Minibinder variants against a GerMN domain-containing protein

The target is a GerMN domain-containing protein from Anaerostipes.

Target sequence: MLIFCAGCSKKDDEDTQSKDGTGIYYTNKTYTKLIRKDKDIDVQMNSQLGAEELLDEMSRVGRNSKYKTAIPEDINISNVTVSNNIAYVDFSVGYKKIEPNEDVICKAAIVYTLTQLKGVGYVEFTVSGRPIIDTDGKLIGALNRDSFIFGELPME

Starting binder sequence: QLSKALQILKEMLDKIANAPDDDEGGGSFYPSSKEYLKKLSPEEREILEKMLREAAAKKRARRAQ

The predicted pose of the binder on its target:
């Protein structure tokens, strides 16, 4: 199949990125969904520095009570390292106390926020340097946006 | 007896169903991962659907108070 660059100007790529926008992902009071605070992110910046800056901003407790940091108060990110398109994010020991919905939301917010950087396609999590194991005894591995689902209760 | 994945989902849903509503409309949502959902057999998916309906009913009852 011959694929030529039809978009001489590539306006479609820029328009798509502009319409979708970038931002910092927070959560609601009950940790059940993501809330993006729109922000222009230099997605081309050095991915290590970008990951550090974005995680720092995600960790800030805002004065606006409508948004909460997705990273619970008892849990700190002790390290982030970007290598080969993967951001390796390490949680402190406080992670063991995390509630199931907080666990999903925290990871999803980090993945959605960090994978906006060009050099970060995936995020992999550890706790005090050790891999995280799922209910089957398997490593959870590298995650992307497709790793998460946000469902609705059937209120009707 | 519930599988480990269903036990985790049940714990999450119980917490969400018992929580007060928030201003962001999040009380009717639940987060999950594809890894948990893909492990469910068809029978376990029916159990999950029942759990979702029970959580919704509890939320409706709380809102009516």
């Amino acid at each position: 199949m011959l694929i030529f660059c039809a978009g001489c100007s590539k306006k479609d790529d820029e328009d798509t990125q502009s319409k979708d926008g970038t931002g910092i992902y927070y959560t609601n009071k009950t940790y059940t969904k993501l809330i993006r605070k729109d922000k222009d992110i230099d997605v081309q910046m050095n991915s290590q520095l970008g990951a550090e800056e974005l995680l720092d901003e995600m960790s800030r407790v805002g004065r606006n009570s409508k948004y909460k940091t997705a990273i619970p108060e008892d849990i700190n990110i002790s390290n982030v390292t970007v290598s080969n398109n993967i951001a390796y994010v390490d949680f402190s020991v406080g992670y063991k106390k995390i509630e199931p919905n907080e666990d999903v939301i925290c990871k999803a917010a980090i993945v959605y926020t960090l994978t906006q950087l060009k050099g970060v396609g995936y995020v992999e999590f550890t706790v005090s340097g050790r891999p995280i194991i799922d209910t089957d005894g398997k490593l959870i591995g590298a995650l992307n946006r497709d790793s998460f689902i946000f469902g609705e209760l059937p209120m009707e | 007896q519930l599988s480990k994945a269903l036990q985790i989902l049940k714990e999450m849903l119980d917490k969400i169903a018992n929580a007060p509503d928030d201003d962001e409309g999040g009380g009717s949502f639940y987060p999950s991962s594809k890894e948990y959902l893909k492990k469910l057999s068809p029978e376990e998916r029916e159990i999950l659907e029942k759990m979702l309906r029970e959580a919704a009913a509890k939320k409706r009852a709380r809102r009516a108070q």

All structures and effects described here are computational predictions, judged at the binding interface, and none is measured.

1. In the variant with binder changes M12->T, F29->Y and K39->F, predicted recognition of the target is poorer than in the starting design, which remains the current lead. Originally M12 touches target P100 and N101, F29 touches target T32 and E152, and K39 forms salt bridges with target D134 and D136. Losing that charge pairing may hurt, but the variant has no reliable pose and no change can be singled out.

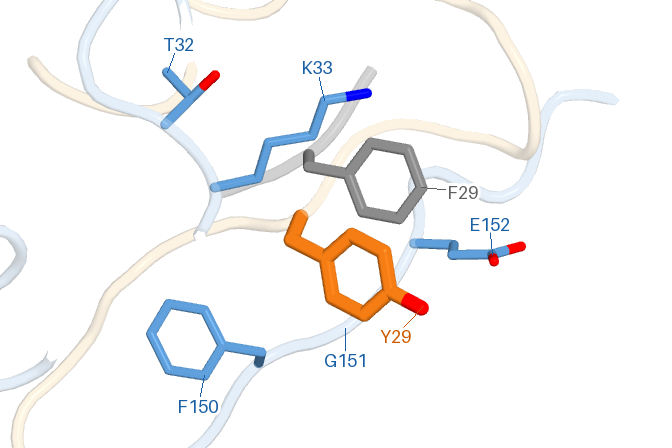
F29->Y near target T32, G151 and E152, with the old side chain gray, the new one orange and target residues blue. Each close-up shows one of several predicted models, with close polar atoms joined by dashes; the text follows the consensus of the predictions, so the two can differ.

2. According to the prediction, the I16->V, P31->L, S32->T variant binds the target better than the current lead, and replaces it. In the binder's strand, L31 keeps proline's contacts with target V104, I105 and F150, trading target T32 and N101 for L34. Leucine plausibly suits this hydrophobic patch, though its effect is not isolated. Binder T32 retains serine's backbone hydrogen bond to target I149, while V16 adds target L153 to its contact with target T32.

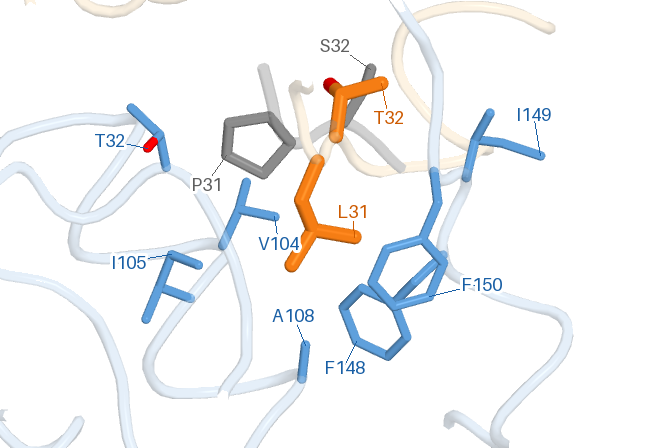
P31->L and S32->T beside target V104, I105, I149 and F150.

3. According to the structural model, Y30->F increases binding to the target, and is carried forward. The ring still lies against target G151 and E152, and the backbone bond to G151 holds. Without its hydroxyl, it exchanges target L153 for F4, suggesting a preference for nonpolar surroundings. Binder L31 also gains a backbone hydrogen bond with target T32.

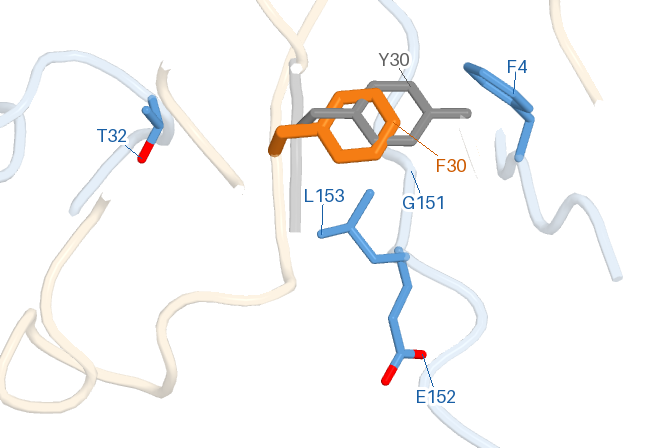
Y30->F among target F4, G151, E152 and L153.

4. In the L31->P, T32->V variant, predicted recognition is far poorer than in the current lead. P31 loses leucine's contact with target L34 and its backbone bond with target T32, consistent with proline's lack of an amide hydrogen. V32 still bonds to target I149, so proline is the likelier cause, although the changes are not separated.

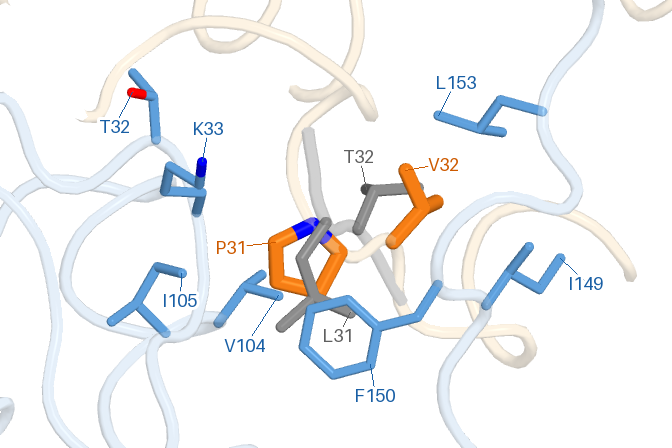
L31->P and T32->V near target T32, I105, I149 and F150.

5. The L13->I, F30->M, A56->I variant is predicted to bind worse than the current lead. The pose shifts: M30 leaves target F4, G151 and E152 for the patch that binder L31 occupies in the lead, including target V104, I105 and F150. This suggests that the strand slips out of register. I13 loses a marginal contact with target L153, and I56 keeps target P154 but loses M155.

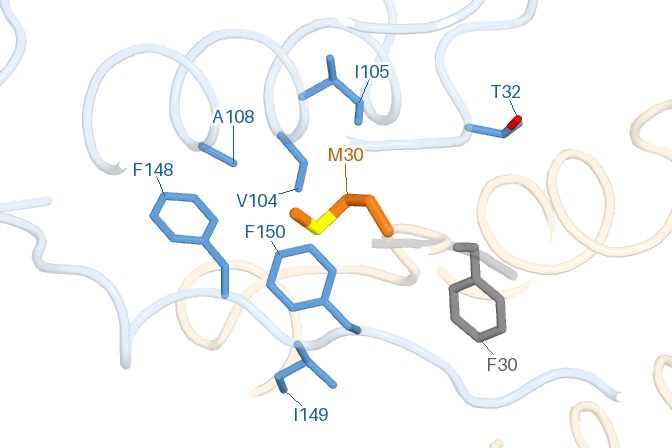
F30->M against target V104, I105, F148 and F150.

6. According to the structural model, F30->V greatly decreases binding, and is dropped. Like methionine, valine moves to target I105 and F150 and bonds to the backbone of target T32. Binder F29 takes over the bond to target G151. The similar slip from this change alone suggests that an aromatic ring at position 30 holds the strand in place.

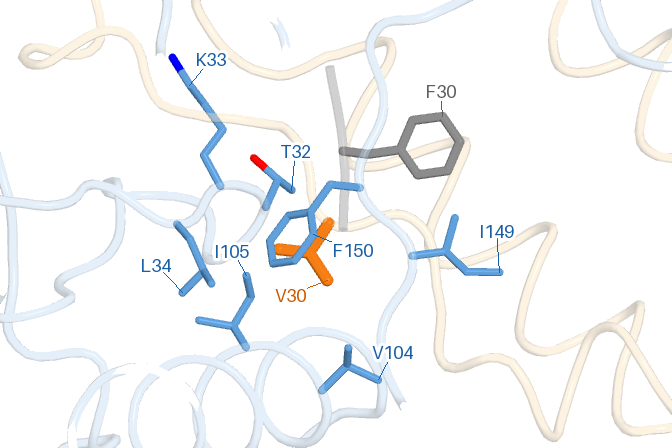
F30->V near target T32, L34, I105 and F150.

7. In the L31->V, K34->E, A55->V variant, predicted recognition is about equal to that of the current lead, which stays. V31 keeps the backbone bond with target T32 and touches target I105 and F150, trading L34 and V104 for K33. E34 loses target D146 but retains the backbone bond with target S147, and V55 touches target L153 as alanine does. Preserved backbone pairing may explain why even a charge reversal is tolerated here.

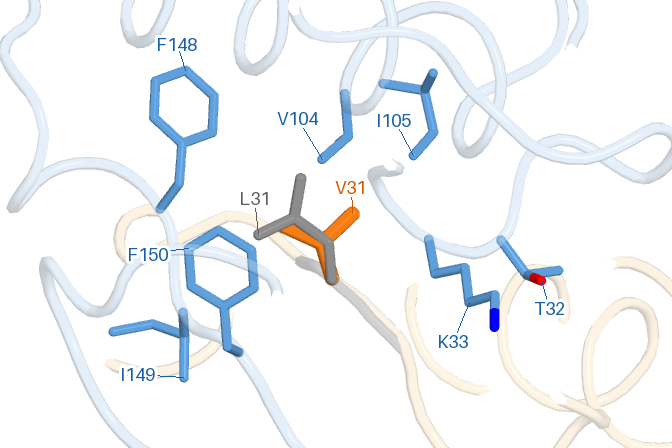
L31->V beside target T32, K33, I105 and F150.

8. According to the prediction, the K34->P variant binds far worse than the current lead, and no dependable pose emerges. In the lead, K34 lies against target D146, S147 and I149 and pairs with the S147 backbone. Since glutamate is tolerated in the previous variant, proline probably disrupts that pairing, with the lost charge mattering less.

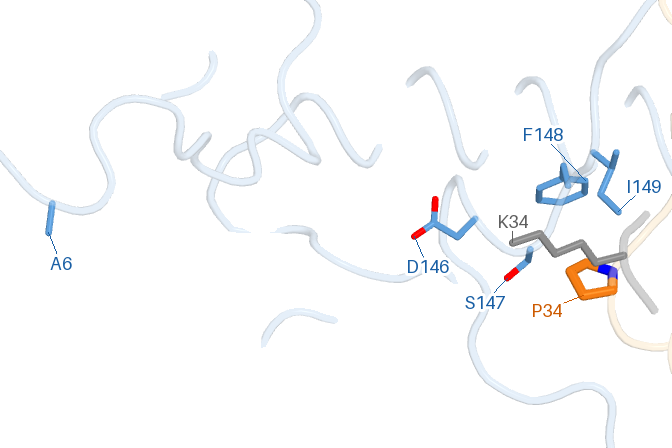
K34->P near target D146, S147, F148 and I149.

9. In the structural model, K59->W sharply decreases binding, and is not kept. Lysine, in the binder's third helix, rests on target L153 and M155, whereas tryptophan touches only M155. Farther away, binder F30 loses target E152 and the binder loop gains contacts with target K29. The rigid ring may fit less well than a flexible chain, but the contacts hardly explain so large an effect.

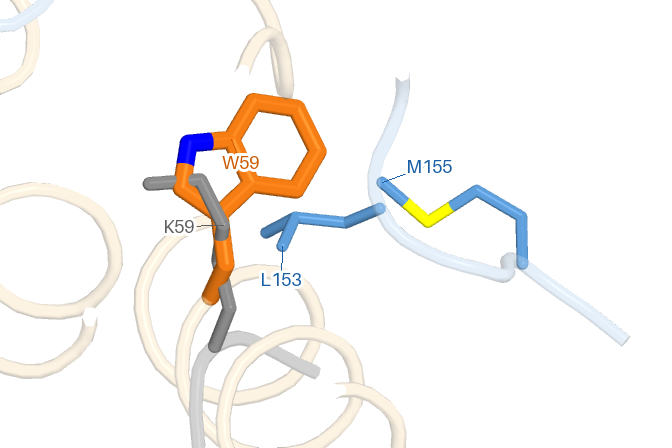
K59->W beside target L153 and M155.

10. In the G26->H variant, predicted recognition is much poorer than in the current lead. G26, in the loop before the binder's strand, makes a backbone hydrogen bond to target K33, while histidine makes no lasting contact. Neighboring G25 loses its bond to K33 too. The loop may need a conformation that glycine adopts more easily.

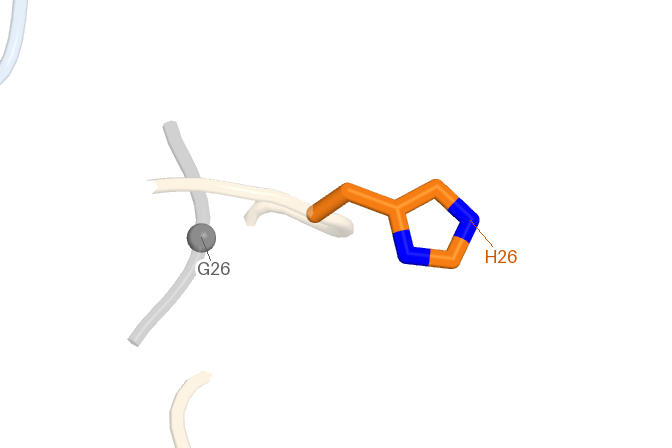
G26->H with the old binder laid onto the new pose, and no target residue close enough to be drawn.

11. The K4->R, I8->L, G25->T variant is expected to bind worse than the current lead. In the binder's first helix, R4 and L8 keep their predecessors' contacts with target T135 and P100, respectively. T25 still hydrogen-bonds to target K33, as glycine does through its backbone. A stiffer loop could contribute, but these similar contacts leave the decline unexplained.

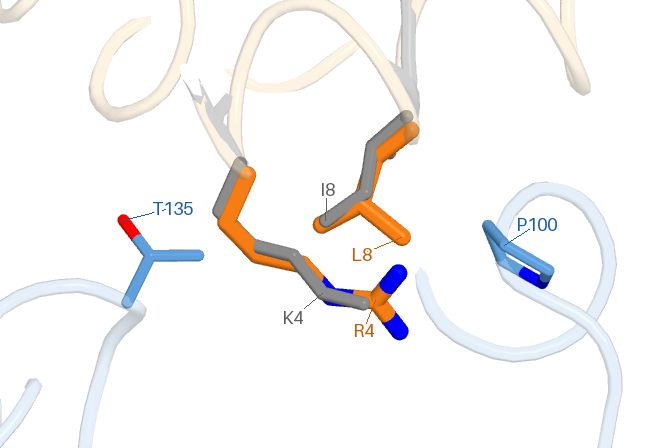
I8->L and K4->R beside target P100 and T135.

12. According to the structural model, M12->F with S28->G increases binding, and this variant becomes the current lead. F12 keeps target N101 and trades P100 and V104 for target T32. G28 gives up serine's contact with target M155 but keeps the backbone bond with target L153. Binder L31 now reaches target A108 and F148, so the strand may sit more snugly, though neither change can be credited alone.

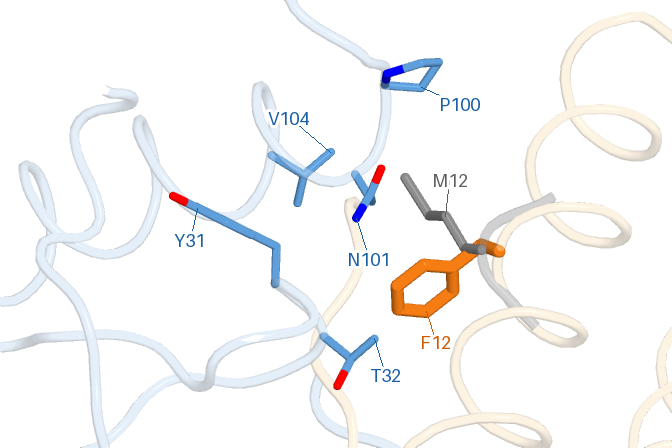
M12->F among target Y31, T32, P100, N101 and V104.

13. In the L13->A variant, predicted recognition is far poorer than in the current lead. Leucine only grazes target L153, and alanine has no persistent contact. Yet the pose shifts, and binder V16 and G28 both lose L153. L13 may therefore support the binder's own fold, which would also fit the decline of the variant containing I13.

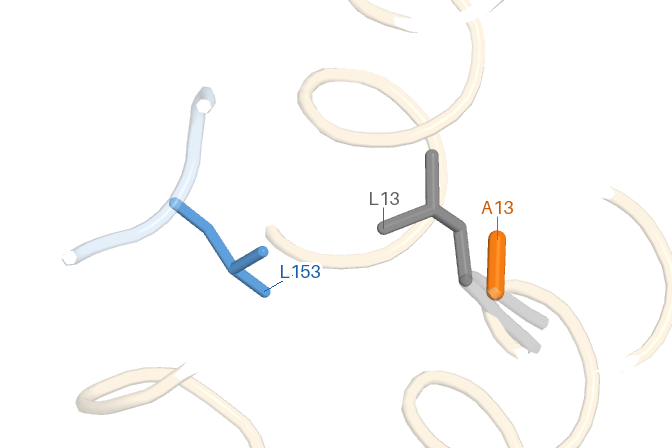
L13->A near target L153.

14. According to the prediction, the F30->Y, L31->P, T32->S variant, which restores the starting strand, binds far worse than the current lead. Y30 loses target L2. P31 loses target L34, A108 and F148 and the backbone bond with target T32, while S32 keeps its bond with target I149. This agrees with the earlier preference for phenylalanine at 30 and the suspected cost of proline at 31.

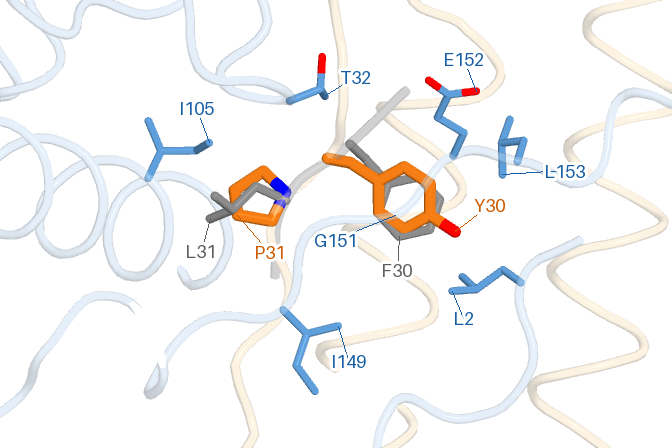
L31->P and F30->Y near target L2, T32, I105, G151 and E152.

15. In the structural model, E24->Y with A55->I strongly decreases binding, and both are discarded. E24 forms a salt bridge with target K66 and touches target I35. Tyrosine lies against I35, K66 and Y67 but cannot pair charges, a plausible cost. I55 still touches target L153, although its bulk could also contribute.

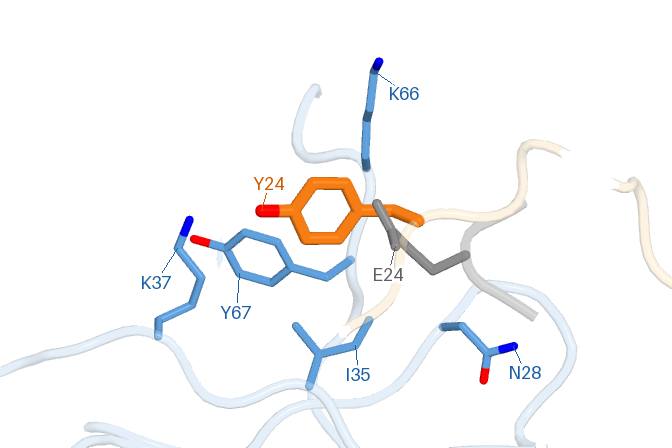
E24->Y beside target I35, K66 and Y67.

16. In the A17->G variant, predicted recognition is poorer than in the current lead. Both residues merely brush target L153, so direct contacts offer little explanation. Glycine may destabilize the binder's first helix.

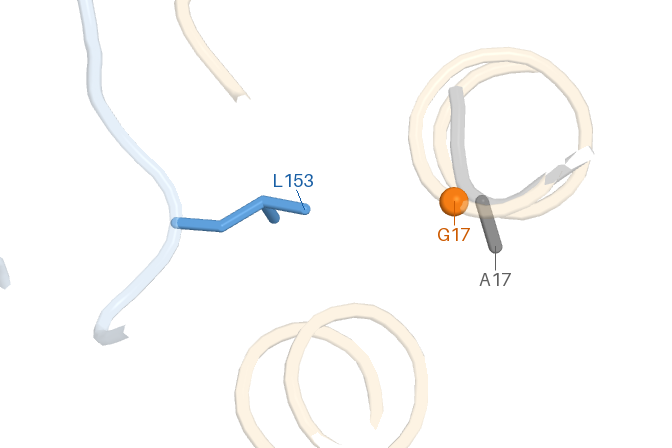
A17->G near target L153.

17. The T32->P variant is predicted to bind far worse than the current lead, with no trustworthy pose. Serine, threonine and valine at this binder position all form a backbone hydrogen bond with target I149. Proline cannot donate one, and probably breaks the strand pairing.

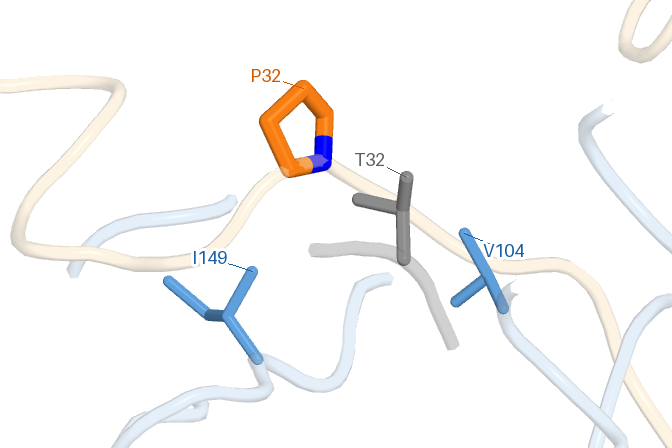
T32->P near target V104 and I149, with the variant laid onto the earlier design's pose.

18. According to the structural model, combining I8->L, F12->P and L31->Y greatly decreases binding, so the current lead stays. In the lead, I8 touches target P100, F12 touches target T32 and N101, and L31 fills the hydrophobic patch. Proline could break the first helix and tyrosine could crowd the patch, but with no reliable pose neither idea can be checked.

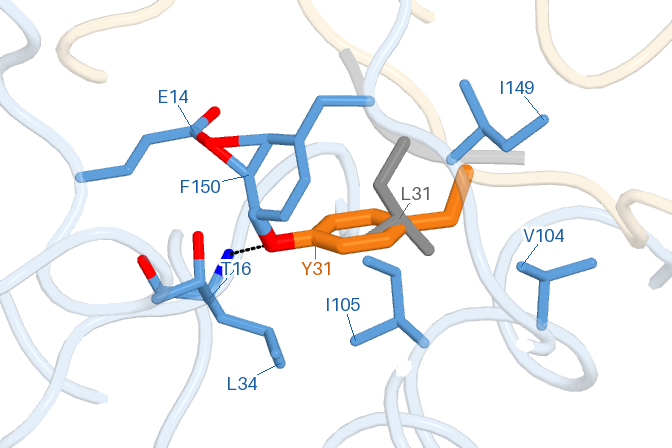
L31->Y near target L34, V104, I105 and F150.

The best design overall is variant 12, which carries M12->F, I16->V, S28->G, Y30->F, P31->L and S32->T. It has a confidently modelled interface and is predicted to bind far better than the start.

Final binder sequence: QLSKALQILKEFLDKVANAPDDDEGGGGFFLTSKEYLKKLSPEEREILEKMLREAAAKKRARRAQ

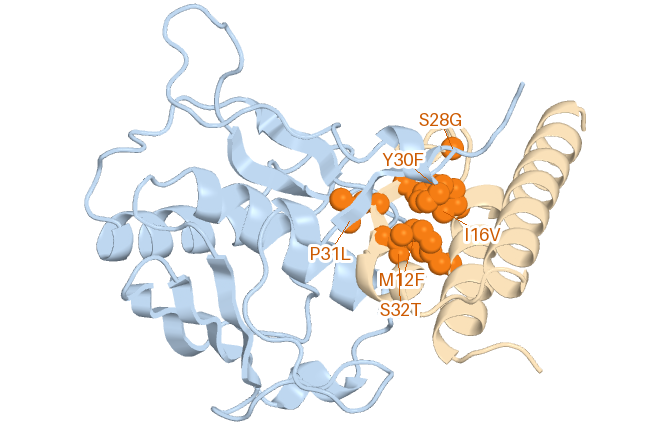
The whole final complex, with the target pale blue, the binder pale orange and side chains that differ from the start as orange spheres.

The predictions favor a binder whose positions 28, 30, 32 and 34 pair, backbone to backbone, with target L153, G151, I149 and S147. Position 30 does best with phenylalanine, against target L2, G151 and E152. Position 31 suits an aliphatic side chain, leucine or possibly valine, facing target I105 and F150. Threonine serves at 32, and the backbone at 34 appears more important than its charge.

Around this strand, they favor glycine at 26, leucine at 13, alanine at 17 and lysine at 59. Evidence from combined changes also supports phenylalanine at 12, valine at 16, glycine at 28, and salt bridges from binder E24 to target K66 and binder K39 to target D136. They disfavor proline at 31, 32 or 34, nonaromatic residues at 30, histidine at 26, tryptophan at 59, and trimming the first helix's side chains at 13 or 17, even though those scarcely reach the target.